# Tuning a nanobody against a DUF3846 protein

Target, a DUF3846 domain-containing protein from Bacillota: MKVVYVEPNKVAEIRNIDSGLKSMQKVVGGYIEAIYPFSDPVAIICNEEGKINSLELNRGLADDNGDLYEIIAGSFFICLARPDSEDFEGLTDELASKYLEIFKYPEVFMMENRKLVSLKWGKN

Starting nanobody: EVQLVESGGGLVQAGESLRLSCAASGSISSGGWMGWYRQPPGKQREGVAAINFRGHTWYAESVKGRFAISKANAKNTVYLQMNSLRPEDTAVYYCKVRRSINNYWGQGTQVTVSS

Predicted starting complex, target first:
């Protein structure tokens, strides 16, 4: 299935992975968690214990005000997760391009005036 | 484990409205979708409407403009407002919660729309 694959400190890439739980666990390096932060029918598949196991901080999620509410630790990927289906599926080309751009550049996280913020880096 | 309790089903006439409620028990991870499926008589179960923790909504085409999904965060409750009901909306309506990779289902509530 086609996914957007995101590693800490690296530019995101489009990748094809085998479907199924074992393949998804291998990609994130452990037990998986799915989160659904977007209006599109997609899921972020990440390591269930990434923050607990102190995996490297990867990308942030911001609310409508631009404030970070979540930081994903470790490698993750984005796949299709239709609300009317129980299965995870490969992204369409349109969704793959969209989320590749959203997560393209690696981020650095810091405290600024007691607020957690992120900066993108690694642009050409 | 998530337990789901639906209420608000019943018998109504075409053009009338119903409001379904689904109360979820227990703490579930944020980022899950909550919503409604329905199974019409003799047909497969189909998705109706869903809402995620950030308030994004999804609707099946057959119900857009007639149904509205909402949530009360403090009560872990999702509502489905069903307006302009039609006989083809007759079904058992199931609440569903998608928590991470798992799907949890209610026992269903009957909605019957007579002409």
């Amino acid at each position: 299935m086609k996914v957007v694959y995101v590693e800490p400190n690296k530019v995101a890439e489009i990748r094809n992975i085998d479907s199924g739980l074992k393949s998804m666990q291998k990609v994130v390096g452990g037990y998986i968690e799915a989160i659904y932060p977007f209006s599109d029918p997609v899921a972020i598949i990440c390591n269930e214990e990434g923050k607990i196991n102190s995996l490297e901080l990867n990308r942030g999620l911001a609310d409508d005000n631009g404030d970070l509410y979540e930081i994903i630790a470790g490698s993750f990927f984005i796949c299709l997760a239709r609300p009317d289906s129980e299965d995870f599926e490969g992204l369409t080309d349109e969704l793959a391009s969209k989320y590749l751009e959203i997560f393209k550049y690696p981020e650095v996280f810091m405290m600024e005036n007691r607020k957690l913020v992120s900066l993108k880096w690694g642009k050409n | 484990e998530v337990q789901l309790v639906e209420s608000g089903g019943g018998l109504v006439q075409a053009g009338e409205s119903l409001r379904l409620s689904c109360a979820a028990s227990g703490s579930i991870s944020s980022g899950g979708w909550m919503g409604w499926y329905r199974q019409p008589p003799g047909k497969q179960r189909e998705g109706v409407a869903a809402i995620n923790f950030r308030g994004h909504t999804w609707y099946a085409e057959s119900v857009k403009g007639r149904f509205a999904i909402s949530k009360a965060n403090a009560k872990n409750t999702v509502y489905l407002q069903m307006n302009s009901l039609r006989p083809e909306d007759t079904a058992v309506y199931y609440c569903k919660v998608r928590r991470s990779i798992n799907n949890y289902w209610g026992q269903g509530t009957q909605v019957t729309v007579s002409s």

The site centers on the target's strand I32–I35, the following loop through Y36, P37 and S39, and an acidic loop spanning P83–F88. All structures here are modeled, so read every effect on binding as a prediction rather than a measurement. Numbering runs sequentially along each chain, without an antibody scheme.

## 1. H56V and R98W

Problem: Is the H56V/R98W mutant expected to bind less well than the starting design?

Solution: Yes, much weaker binding is predicted. Originally, CDR2's H56 rests against target F38 and S39, while CDR3's R98 hydrogen-bonds to target Y36, S85 and E86. The mutant cannot be placed reliably, so its contacts offer no explanation.

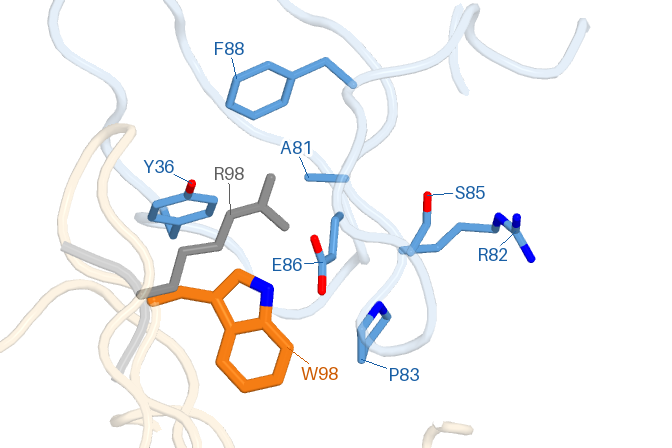
R98W near target Y36, S85 and E86, with the old side chain gray, the new one orange and target residues blue. The close-ups each come from a single predicted structure, whose polar contacts are dashed; the text follows the consensus of the predictions, so the two can differ.

## 2. G31L and R54K

Problem: Is the G31L/R54K mutant likely to gain or lose affinity?

Solution: It likely gains greatly, becoming the best design so far. In CDR2, lysine keeps arginine's salt bridge to target D64 but drops its packing against P37 and Y69. CDR1's position 31 still only grazes target Y36. Binder K96 and R98 find new backbone hydrogen bonds in the acidic loop, which may help, although R98 loses others.

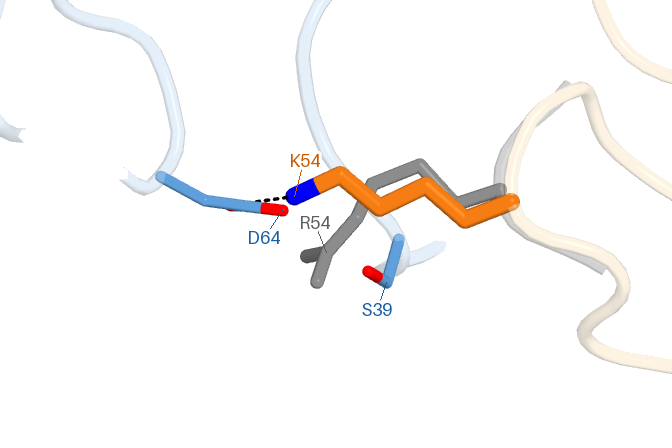
R54K near target S39 and D64, with the old binder laid onto the new pose.

## 3. L31T, K54R and N102G

Problem: What happens to binding with L31T, K54R and N102G?

Solution: It probably deteriorates sharply. The restored arginine returns to target P37 and Y69, but the D64 salt bridge disappears. Binder position 31 loses its faint contact, and 102 remains unengaged. Losing both earlier replacements may be the cause.

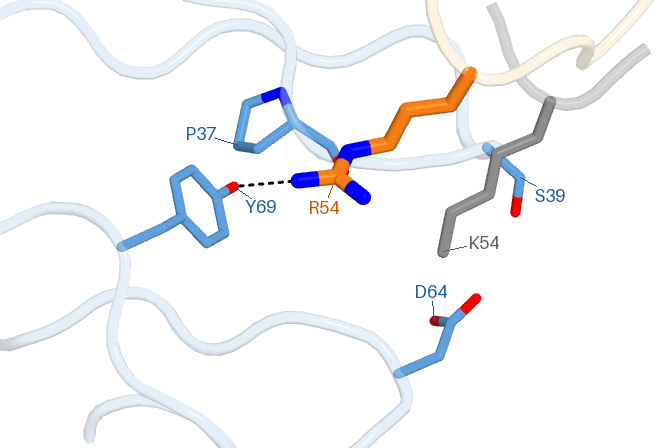
K54R near target P37, D64 and Y69.

## 4. S30G and F53H

Problem: How do S30G and F53H rate for binding?

Solution: Harmful, most likely. CDR2's phenylalanine lies against target P37 and F38, whereas the more polar histidine reaches only P37, a plausible cost. Binder position 30 skims target Y36 either way.

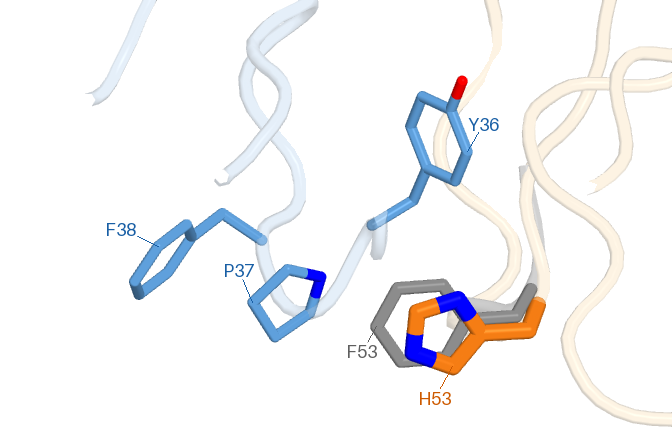
F53H beside target Y36, P37 and F38.

## 5. S30R, H56T and N102Y

Problem: Should I worry about binding with S30R, H56T and N102Y?

Solution: No, binding is predicted to improve, and all three replacements carry forward. The long, positive R30 reaches from CDR1 to form a salt bridge with target E70. This may outweigh the hydrogen bond to target S39 lost with H56T, though no replacement is tested alone. Binder Y102 makes no lasting contact.

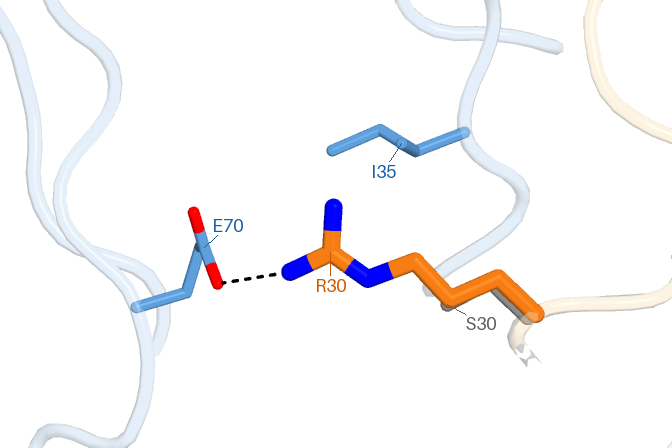
S30R near target I35 and E70.

## 6. R30N, T56S and R98Q

Problem: Briefly, how do R30N, T56S and R98Q change binding?

Solution: They probably leave it as is, and are not kept. Binder position 30 trades its salt bridge with target E70 for a hydrogen bond to E33, while 56 stays marginal. Glutamine retains only arginine's packing against target Y36, suggesting that binder R98's other contacts are dispensable.

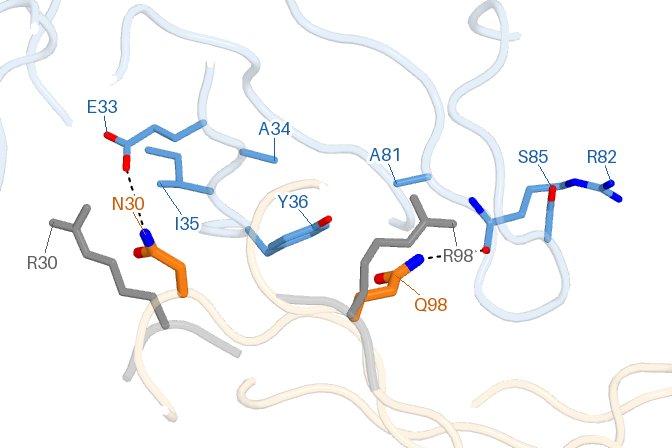
R98Q and R30N near target E33, Y36 and S85.

## 7. W58F, R98M and S100N

Problem: Is W58F/R98M/S100N expected to bind less well than the best design so far?

Solution: Yes, weaker binding is predicted. Binder F58 still meets target P83 and D84, with a smaller ring, and binder N100 preserves serine's hydrogen bonds. Methionine loses arginine's bonds to the acidic loop, but so does the tolerated glutamine, leaving the cause unclear.

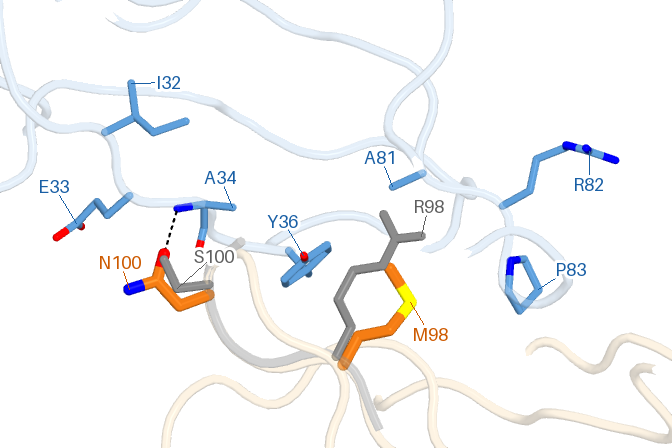
R98M and S100N near target E33, A34, Y36 and A81.

## 8. N52D and F53L

Problem: Is affinity likely to rise or fall with N52D and F53L?

Solution: It is likely to fall. In CDR2, aspartate bonds to target S39's side chain instead of its backbone, and leucine loses phenylalanine's hold on target P37 and F38. Either could matter, as could adding negative charge near target D40.

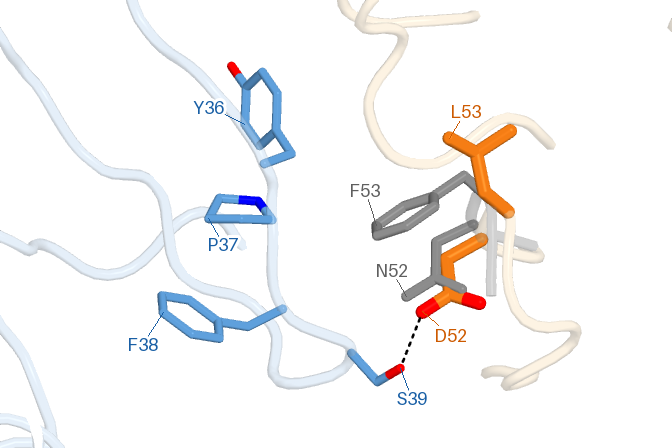
N52D and F53L beside target P37, F38 and S39.

## 9. T56D, I101L and N103Y

Problem: What happens when the binder carries T56D, I101L and N103Y?

Solution: Binding probably deteriorates greatly. Aspartate gains a hydrogen bond to target S39, but binder N52 loses its own. In CDR3, leucine keeps target I32 and F88 but loses E33, while tyrosine shifts a backbone bond from target E86 to S85. These disturbances may add up.

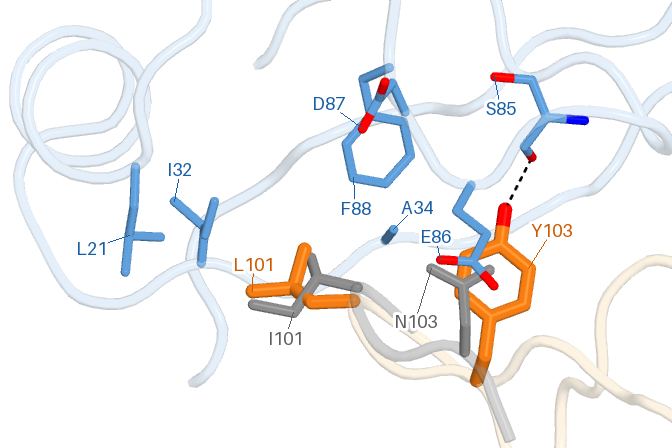
I101L and N103Y near target I32, S85, E86 and F88.

## 10. G32I and T56G

Problem: How would you rate G32I with T56G?

Solution: Neutral for binding, most likely, and neither is kept. The positions still only brush target Y36 and S39, respectively. Binder L31 gains hydrophobic contact with target I35, P37 and Y69, perhaps offsetting framework Y37's loss of target D84.

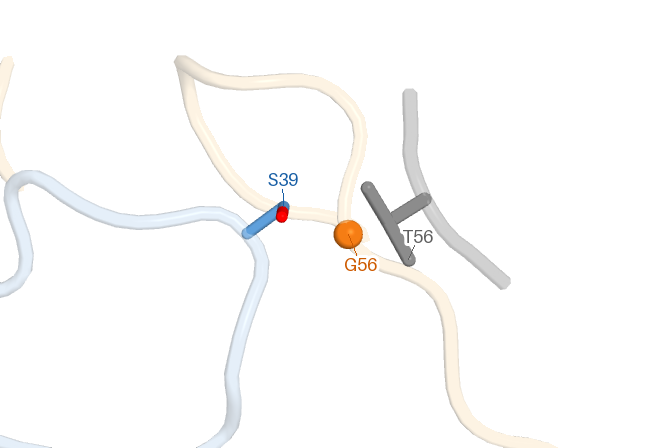
T56G beside target S39.

## 11. R30S, T56H and N103S

Problem: Should I worry about binding with R30S, T56H and N103S?

Solution: Yes, it is predicted to worsen. Histidine recovers its hydrogen bond to target S39, but R30S removes the salt bridge to target E70. Binder S103 hydrogen-bonds to target E86 without asparagine's packing or backbone bond. The losses seem to dominate.

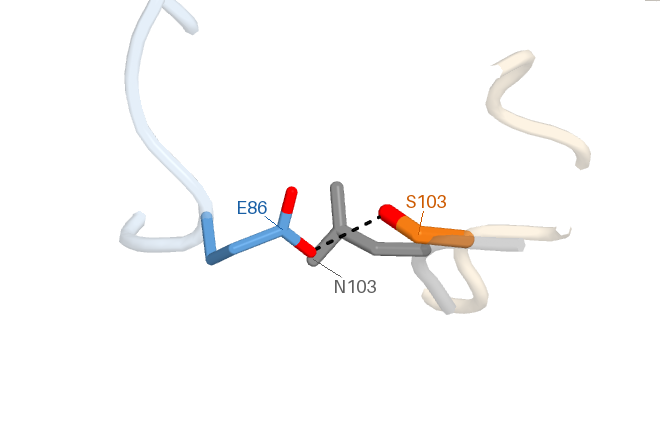
N103S beside target E86.

## 12. A50V, T56N and N103R

Problem: What do A50V, T56N and N103R do?

Solution: They severely erode predicted binding, despite arginine's new salt bridge to target E86. Asparagine settles against target S39, and valine keeps alanine's contact with target P83. However, framework Y37 loses target D84 and S85, possibly because bulkier side chains displace that loop.

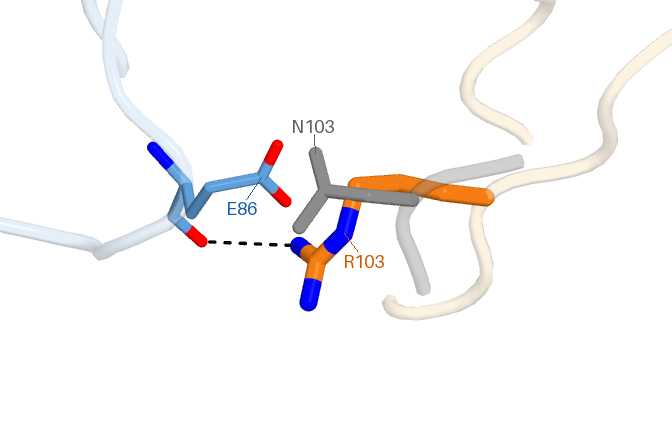
N103R beside target E86.

## 13. L31H, G32D and F53Y

Problem: Is weaker binding expected from L31H/G32D/F53Y?

Solution: Yes, far weaker binding is predicted. Histidine gains contact with target E33 and I35, but tyrosine loses phenylalanine's packing against target P37 and F38. Binder position 32 remains peripheral, though its new negative charge may suit this acidic surface poorly.

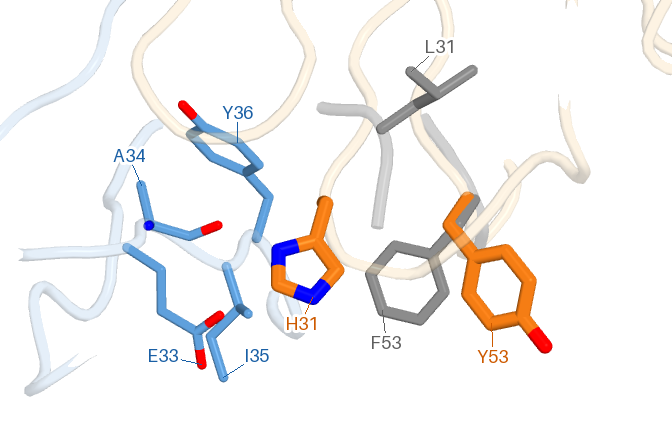
L31H and F53Y near target E33, I35 and Y36, with the old binder laid onto the new pose.

## 14. R30S, N52L and S100A

Problem: Is R30S/N52L/S100A likely to gain or lose affinity?

Solution: It is likely to lose affinity. Each replacement removes a polar link to the target: respectively, the E70 salt bridge and the hydrogen bonds to the backbones of S39 and A34. Leucine and alanine side chains cannot hydrogen-bond, which plausibly contributes, although alanine's backbone still holds target Y36.

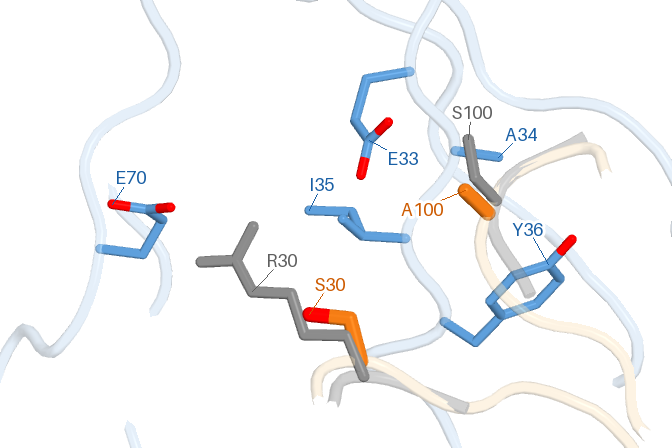
S100A and R30S near target A34, Y36 and E70.

## 15. S29D, F53V and R98Q

Problem: What happens to binding with S29D, F53V and R98Q?

Solution: It probably improves, and this mutant becomes the best design so far. Glutamine hydrogen-bonds to target Y36, giving up arginine's bonds to S85 and D87. Valine leaves target P37 and F38, so that packing appears optional, and binder position 29 remains unengaged. Indirect gains may matter: binder R30 pairs with target E33, and binder W33 bonds to target A81's backbone.

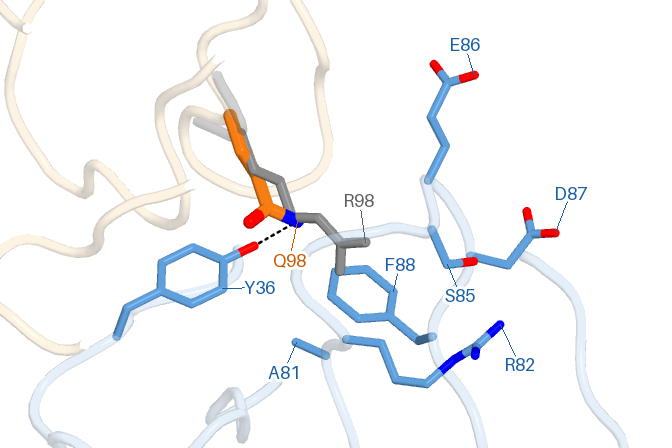
R98Q near target Y36, S85 and D87.

## 16. N52D, S100N and N103L

Problem: How do N52D, S100N and N103L rate for binding?

Solution: Very harmful, most likely. The original residues hold target S39, A34, Y36 and E86. Disturbing CDR2 and CDR3 together may be too much, but no dependable bound arrangement emerges to show why.

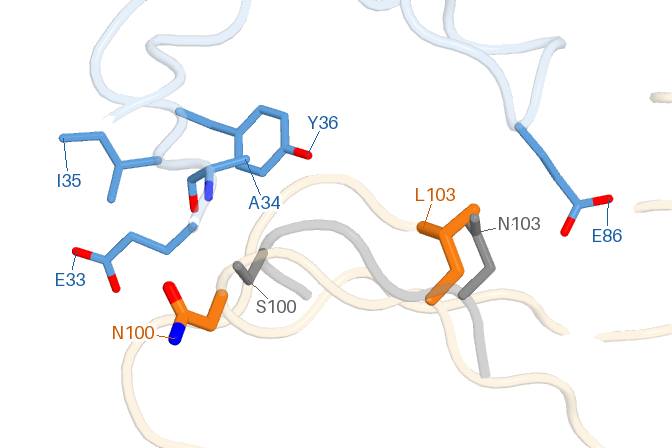
S100N and N103L near target A34, Y36 and E86, with the mutant laid onto the earlier design's pose.

## 17. R30V, W33H and I101L

Problem: Should I worry about binding with R30V, W33H and I101L?

Solution: Yes, it is predicted to worsen greatly. Valine cannot keep arginine's salt bridge to target E33, histidine offers less surface than tryptophan for target P41 and P83, and leucine changes the shape facing target I32 and F88. These explanations are tentative because the mutant's placement is uncertain.

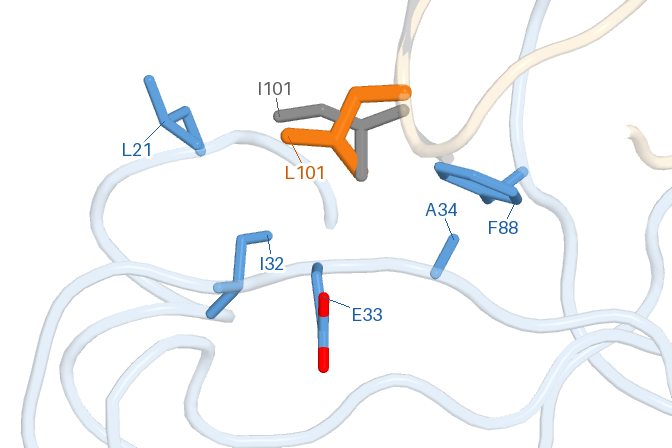
I101L near target L21, I32 and F88.

## The resulting design

Mutant 15 is the overall best, with far better predicted binding than the start. It carries S29D, S30R, G31L, F53V, R54K, H56T, R98Q and N102Y.

Final sequence: EVQLVESGGGLVQAGESLRLSCAASGSIDRLGWMGWYRQPPGKQREGVAAINVKGTTWYAESVKGRFAISKANAKNTVYLQMNSLRPEDTAVYYCKVQRSIYNYWGQGTQVTVSS

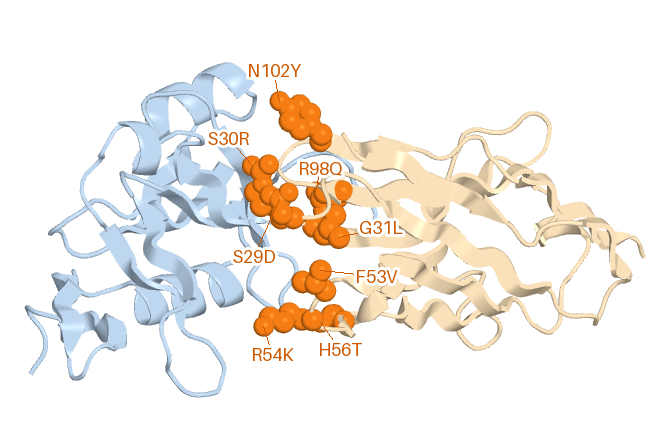
The final complex, with the target pale blue, the binder pale orange and side chains that differ from the start as orange spheres.

## What this target wants

The predictions favor large aromatics at binder positions 33 and 58 around target P83, and isoleucine at 101 against target I32 and F88. They also favor neutral polar groups that reach the target's backbone: binder Y37, N52 and S100 bond to target D84, S39 and A34, respectively. Binder N103 and W105 rest against target E86.

Around this core, the favored binder has arginine at 30 facing a target glutamate, leucine at 31 together with lysine at 54, a small residue such as threonine at 56, and glutamine at 98 against target Y36.

The predictions discourage replacing binder N52, S100, I101 or N103: every mutant doing so fares worse, although each carries other replacements too. Binder position 53 needs no aromatic ring, yet histidine, leucine and tyrosine there appear only in losing mutants. Finally, the predictions argue against gaining a salt bridge at the expense of the framework's hold on the acidic loop.